Scientist: The target is a biotin/lipoyl-binding protein from a Bacillota bacterium: MRRFKVVVGGNEYDVEVEEYREEEATGEPVARKPVAVAGPATAPKPKVAQPRPSREGHAPNSKTITAPLGGTILKVNVKEGDRVKAGQIVLTLEALKLENEIAAPADGVVREIAVSPGNSVEIGQTLMVIDLD

The starting design is a 69-residue minibinder: GRYYRVKVGGYTFRYRKDNLEDGIEYILPVPVPNNFLFIFLDKDGKVRKVIDANGKILEDIPVTVTELQ

Predicted complex (target, then binder):
């Protein structure tokens, strides 16, 4: 692992760089292209109960995840209704050939996903809304 | 494949080493106020170019990069 101090615009930044190897198990199949993703038709059952707060009459506390920079959505790792934990990677955004791994800011349940793989986004654009616990 | 994972300011990035331009060994993303800069270093640690989050090459921007122990 290497570390760099970058000074720009009168500020200092500590940048950590780690080299690692990720195996690619097979070559890409050439012609197997149905469609984007045959997401599992029903992915069940989080055992999570989401009580509809009909007795409270209002939506729960929520947090909006926004794009930290402009780019293209590569992958969305969760679905609406999924429970997530703080620090869990929920999507990745590509900019300038780098993948930015976006993490959930807190524990909660995914209420809305505003983007899909292949979408272009701008800095500050809403990507996802998490209902906080 | 071989990858770099880069952590800075609470952000995490990764990229393949095979995708780097000739003469570039590292790309260091830096979250400056209201933007992101991408600092391109050669294998000797020299800054070769700086690109902002919109893909604009910034010339004449003073950047110092020092490798820490």
């Amino acid at each position: 692992m290497r570390r760099f101090k970058v000074v720009v615009g009168g500020n200092e930044y500590d940048v950590e760089v780690e080299e690692y190897r990720e195996e690619e198990a097979t070559g890409e199949p050439v012609a197997r292209k149905p469609v984007a993703v045959a997401g599992p038709a029903t992915a069940p059952k989080p055992k999570v109960a989401q009580p509809r707060p009909s007795r409270e009459g209002h939506a729960p506390n929520s947090k909006t995840i926004t794009a930290p920079l402009g780019g293209t959505i590569l992958k969305v790792n969760v679905k609406e209704g999924d429970r997530v934990k703080a620090g869990q990677i929920v999507l990745t955004l590509e900019a300038l050939k780098l993948e930015n791994e976006i993490a959930a800011p807190a524990d909660g349940v995914v209420r809305e996903i505003a983007v899909s793989p292949g979408n272009s986004v701008e800095i500050g654009q809403t990507l996802m809304v998490i209902d906080l616990d | 494949g071989r990858y770099y994972r880069v952590k800075v300011g609470g952000y995490t990035f990764r990229y393949r080493k095979d995708n780097l331009e000739d003469g570039i060994e590292y790309i260091l993303p830096v979250p400056v106020p209201n933007n992101f800069l991408f600092i391109f270093l050669d294998k000797d640690g020299k800054v070769r170019k700086v690109i902002d989050a919109n893909g604009k090459i910034l010339e004449d921007i003073p950047v110092t990069v020092t490798e820490l122990q």

Where does it sit?

Colleague: All structures and binding outcomes here come from prediction, not measurement. The binder's first strand pairs with the target's acidic stretch from Glu16 to Glu22, its second with Glu99 and Glu101, and its last with Arg3 through Val7. Between them, binder side chains cover two hydrophobic target patches, one around Phe4, Val6, Val15 and Val17, the other around Leu69, Leu96 and Leu98.

Scientist: Each mutant is built on the baseline, the best design so far. What happens with R5Q, V6K, P62M and V63I?

Colleague: Predicted affinity is much lower. On the binder's first strand, Gln5 lacks arginine's hydrogen bond to target Tyr20, and Lys6 leaves target Val17 for Val15 and Glu16. A charge beside that hydrophobic patch may be costly. The two loop swaps hardly alter their contacts.

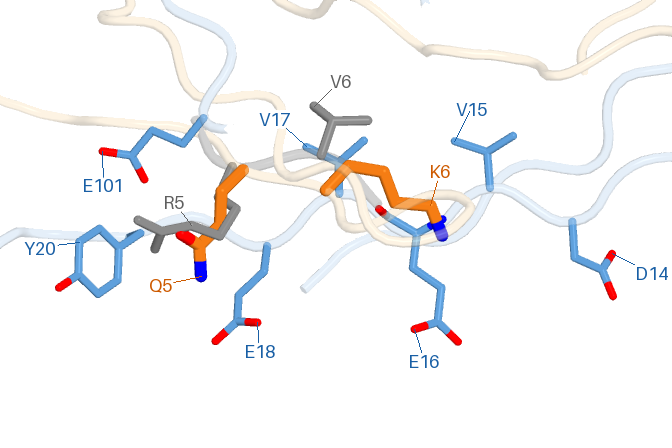
R5Q and V6K near target Val15, Glu16, Val17 and Tyr20, with old side chains gray, new ones orange and target residues blue. Dashes in these pictures mark polar contacts in a single prediction; a bond that most other predictions lack is treated as absent in the text.

Scientist: And R5Q with K17V and L68Y?

Colleague: This mutant has lower predicted affinity. The bond to target Tyr20 goes again, and valine at binder loop position 17 cannot replace lysine's salt bridge to target Glu19. Near the binder's end, Tyr68 keeps leucine's contacts, so the lost polar links are likelier causes.

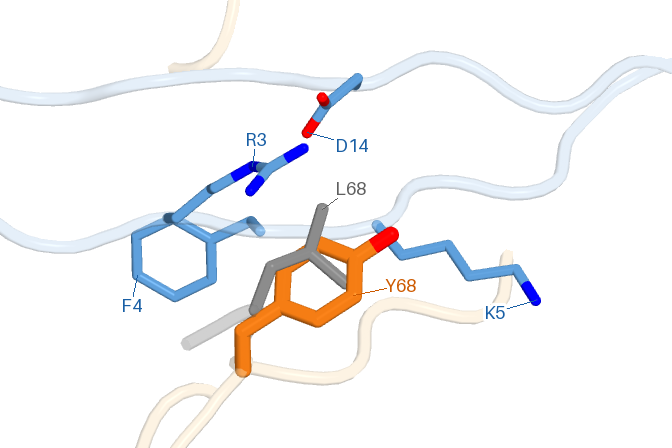
L68Y beside target Arg3, Phe4, Lys5 and Asp14.

Scientist: What about R2N, K7Y, V8L and V63W?

Colleague: Predicted affinity is lower. Binder Tyr7 gains a hydrogen bond to target Glu18, and binder Leu8 reaches target Tyr13. Binder Asn2, however, trades the salt bridge with target Glu19 for backbone bonds, and binder Gly1 unpairs from target Glu22. These mixed changes don't single out a cause.

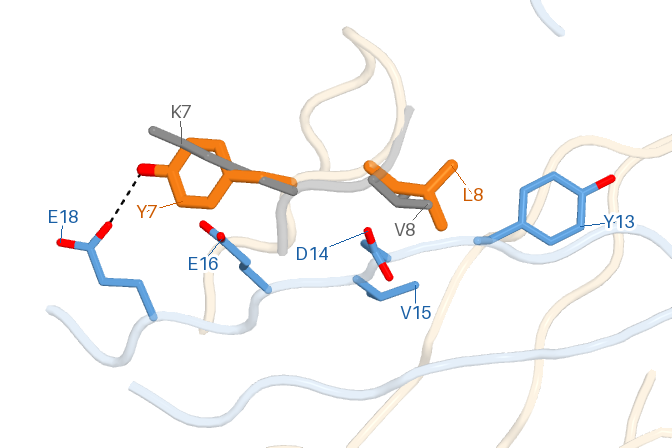
K7Y and V8L near target Tyr13, Val15, Glu16 and Glu18.

Scientist: How do R5F, R14P, V30F and L68Q fare?

Colleague: Predicted affinity is far lower, and the pose shifts. Arg14, on the binder's second strand, forms salt bridges with target Glu22 and Glu99 and pairs with the latter's backbone. Proline has neither the charge nor a backbone NH, and holds no lasting contact. It is the obvious suspect, although binder Phe5 also loses the bond to target Tyr20, and binder Gln68 leaves target Phe4.

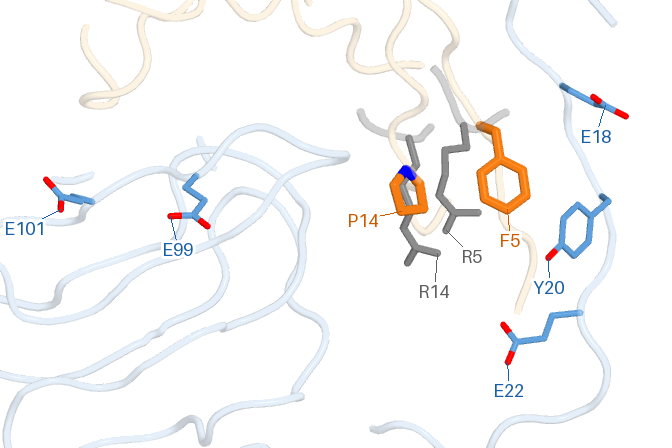
R5F and R14P near target Glu18, Tyr20, Glu22 and Glu99.

Scientist: Take L28V, F38W and L68D.

Colleague: They leave predicted affinity much lower. Both hydrophobic patches lose cover: the shorter binder Val28 misses target Phe4, and binder Trp38 keeps target Leu69 but loses Leu96 and Leu98. Binder Asp68 also leaves Phe4 and sits near target Asp14, which may repel it.

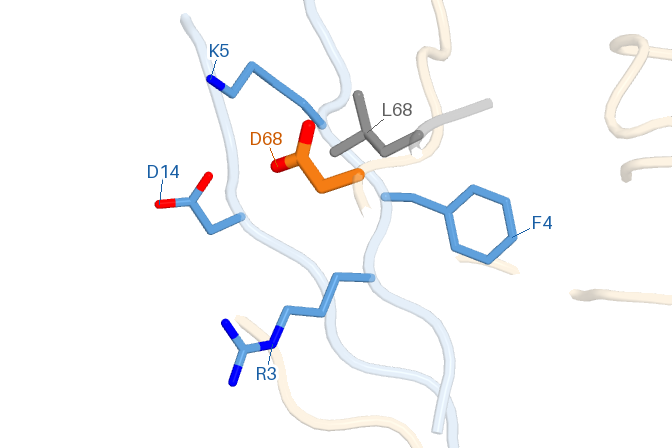
L68D near target Arg3, Phe4, Lys5 and Asp14.

Scientist: What do Y15F, L41V and E67D do?

Colleague: Predicted affinity is far lower, conservative as the swaps look. On the binder's strands, Phe15 loses tyrosine's contact with target Leu98, and Val41 falls short of target Phe4. Binder Asp67 retains the salt bridge to target Arg2, so lost packing seems the better explanation.

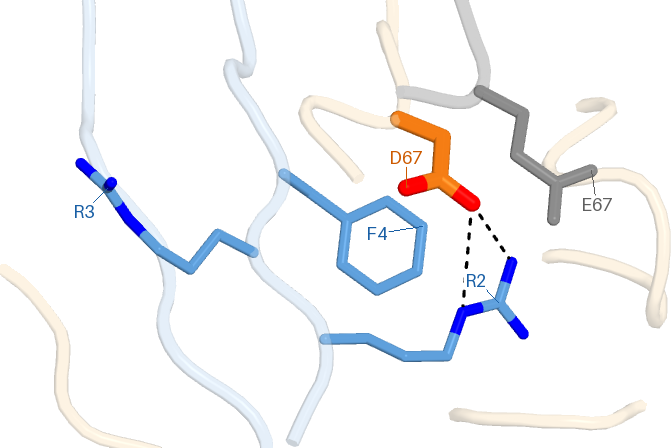
E67D beside target Arg2, Arg3 and Phe4.

Scientist: And K7E, V8R and F38L?

Colleague: Much lower predicted affinity. Binder Glu7 loses backbone pairing with target Glu16, perhaps because the acids repel. Binder Arg8 adds a bond to target Asp14's backbone but brings charge beside Val15, while binder Leu38 no longer covers target Leu69.

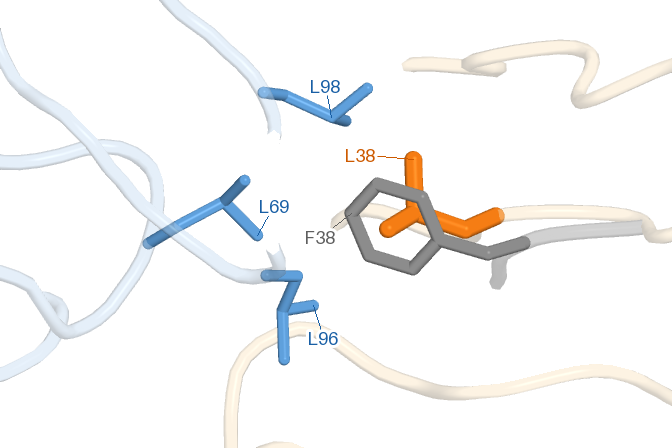
F38L near target Leu69, Leu96 and Leu98.

Scientist: What does R5E do alone?

Colleague: It makes predicted affinity far lower. Binder Glu5 still pairs with target Glu18, but its side-chain hydrogen bond to Tyr20 is gone. The neighboring binder strand suffers too, as Thr12 loses its bonds to target Asn100 and Glu101. This acidic surface probably disfavors another negative charge.

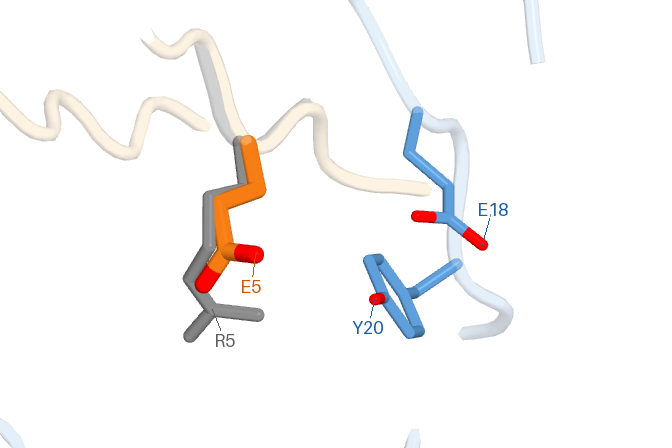
R5E near target Glu18 and Tyr20, with the old binder laid onto the new pose.

Scientist: How about I27V, F36L and T64K?

Colleague: Predicted affinity comes out much lower. Binder Val27, a carbon shorter than isoleucine, only grazes target Leu98, and binder Phe13 loses that leucine too. Binder Leu36 still meets target Leu69, and binder Lys64 still pairs with target Val7. Thinner packing may contribute, but no swap is isolated.

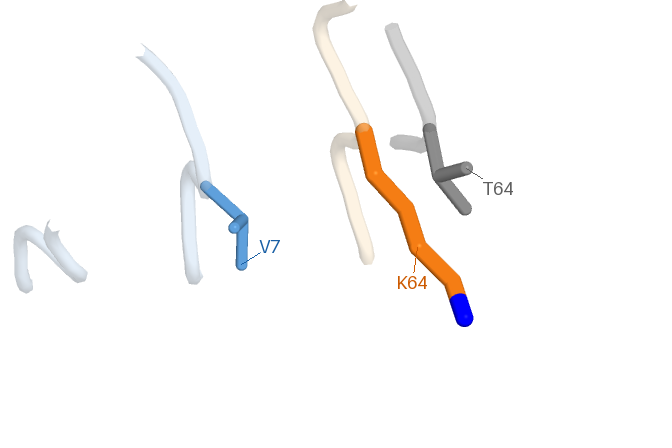
T64K beside target Val7.

Scientist: And R14N by itself?

Colleague: Predicted affinity is lower. Binder Asn14 preserves backbone pairing with target Glu99 and adds a hydrogen bond to Glu101, but gives up the salt bridges to Glu22 and Glu99 and the bond to Tyr20. Arginine's length and charge seem to matter because they tie these two target segments together.

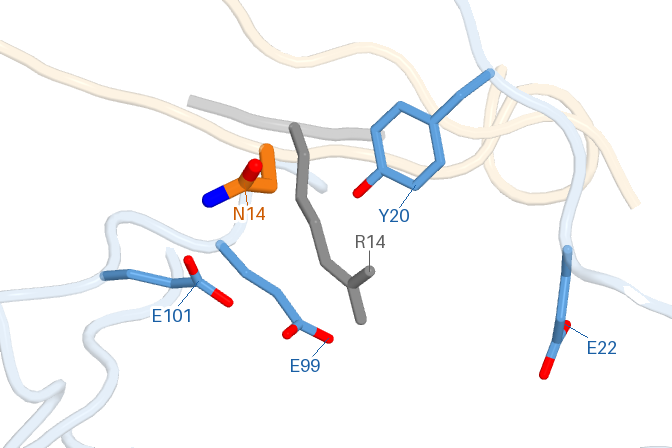
R14N among target Tyr20, Glu22, Glu99 and Glu101.

Scientist: What comes of R2E, Y26H and F38M?

Colleague: This mutant's predicted affinity is lower. Binder Glu2 faces target Glu19 with a like charge where there was a salt bridge. The smaller binder His26 keeps its hydrogen bond to target Arg2 but loses Phe4 and Val17, and binder Met38 misses target Leu69. Any of these could contribute.

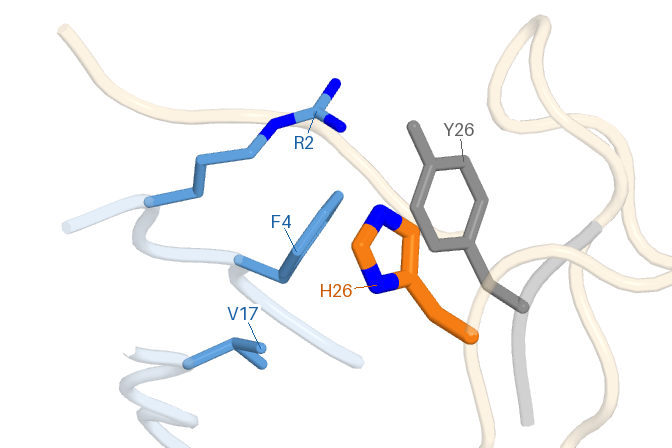
Y26H near target Arg2, Phe4 and Val17.

Scientist: What about G1S, K7R, G9A and N34G?

Colleague: Predicted affinity is higher, and all four swaps enter the baseline. At the binder's tip, Ser1 keeps the pairing with target Glu22 and adds hydrogen bonding to Glu24. Binder Arg7 stays paired with target Glu16 and gains a salt bridge to Glu18. Both plausibly suit this acidic edge, though neither is tested alone. Binder Ala9 and Gly34 only brush the target.

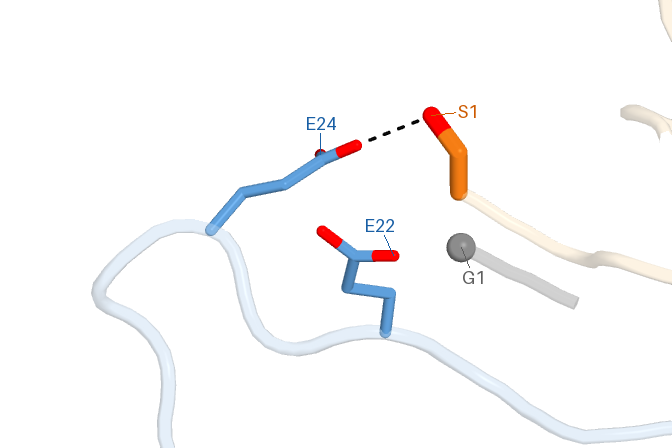
G1S beside target Glu22 and Glu24.

Scientist: On that baseline, what does V30A do?

Colleague: It gives lower predicted affinity. On the binder's third strand, valine touches both target Val6 and Tyr13, whereas alanine reaches only Tyr13. Removing two methyl groups probably leaves a gap in the hydrophobic packing.

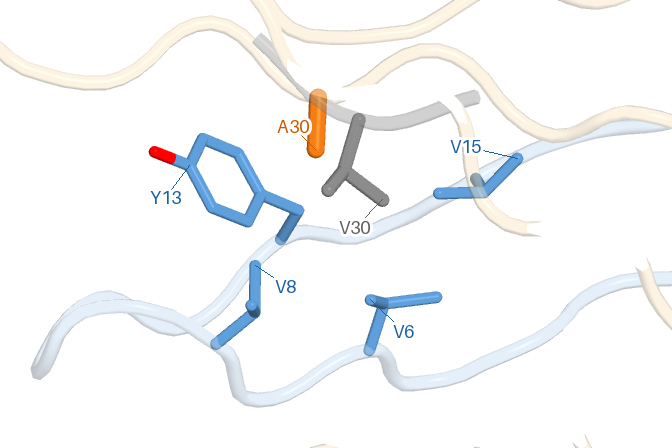
V30A near target Val6, Val8, Tyr13 and Val15.

Scientist: And Y4L?

Colleague: Predicted affinity is far lower. Binder Tyr4 spans target Val17 and Glu19, while leucine touches only Glu19. Binder Tyr11 also loses target Pro68. The broad ring may help seat the first strand, which would explain effects farther away.

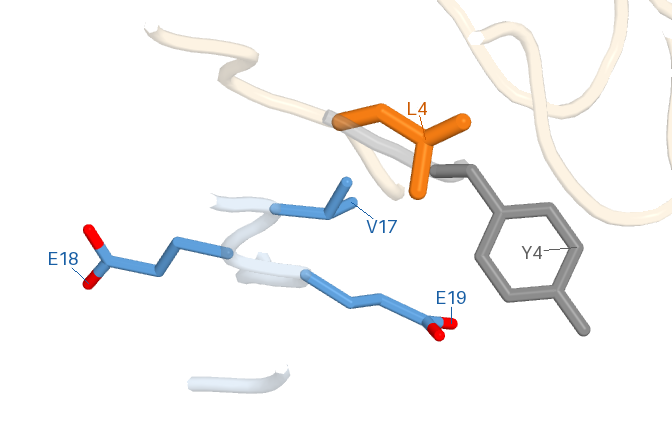
Y4L beside target Val17, Glu18 and Glu19.

Scientist: How do R2Y, N19D and I51V fare?

Colleague: With these, predicted affinity is higher, so they join the baseline. Binder Tyr2 lies against target Glu19 and Arg21, giving up a salt bridge but removing a positive charge near Arg21. Asparagine and glutamate remove that charge too, in mutants with lower predicted affinity, so the ring's packing may be what helps. Binder Asp19 has no persistent contact and Val51 only skims target Leu96, but neither can be ruled out.

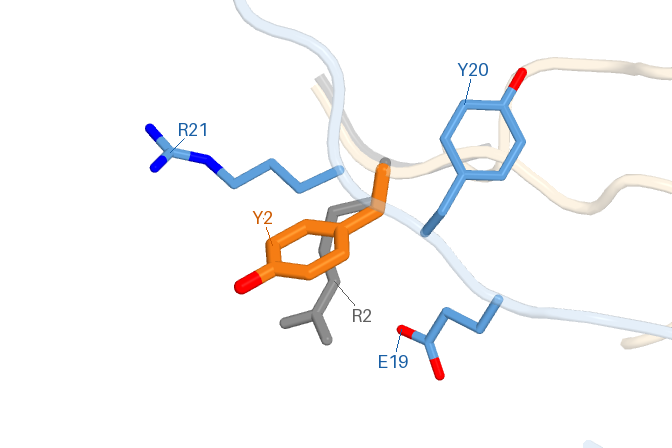
R2Y beside target Glu19, Tyr20 and Arg21.

Scientist: What about N35R?

Colleague: Predicted affinity is higher, and the swap is kept. Its own contacts don't explain why: on the binder's fourth strand, either residue just brushes target Ile123. Elsewhere, binder Asp19 now meets target Lys97 and binder Val32 regains target Tyr13, so the effect may be indirect.

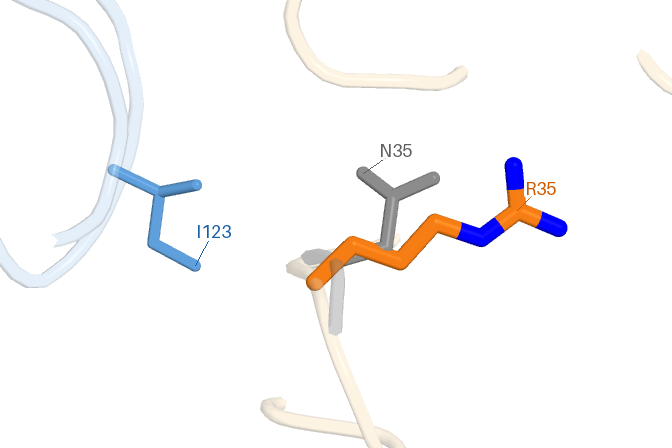
N35R near target Ile123.

Scientist: Which design is best overall?

Colleague: That one, carrying G1S, R2Y, K7R, G9A, N19D, N34G, N35R and I51V. Its predicted affinity is much higher than the starting design's, and its interface is modelled with confidence, although binder Arg7's salt bridge to target Glu18 does not persist.

Its sequence is: SYYYRVRVAGYTFRYRKDDLEDGIEYILPVPVPGRFLFIFLDKDGKVRKVVDANGKILEDIPVTVTELQ

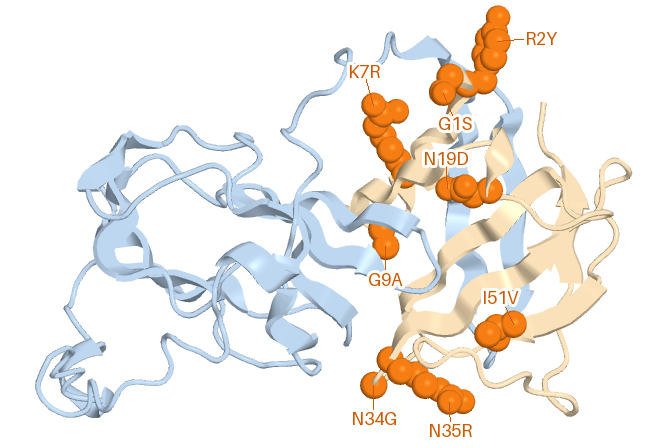
The whole final complex, with the target pale blue, the binder pale orange and side chains that differ from the start as orange spheres.

Scientist: So what does this target want from a binder?

Colleague: The predictions favor three paired strand edges, with long positive side chains facing the target's glutamates. Single swaps support binder Arg5 and Arg14, which reach target Tyr20 and the acids around it. They also support binder Tyr4 over target Val17, binder Val30 over target Val6 and, for unclear reasons, binder Arg35.

Combined swaps give less certain support to binder Ser1, Tyr2, Arg7 and Lys17 along the acidic edge. They likewise favor keeping binder Tyr26, Leu28, Leu41 and Leu68 around target Phe4, and binder Tyr15, Ile27 and Phe38 over target Leu98.

The predictions argue against acids at binder position 5, and probably at 2, 7 and 68, against proline in a paired strand, and against shrinking the side chains that cover either hydrophobic patch.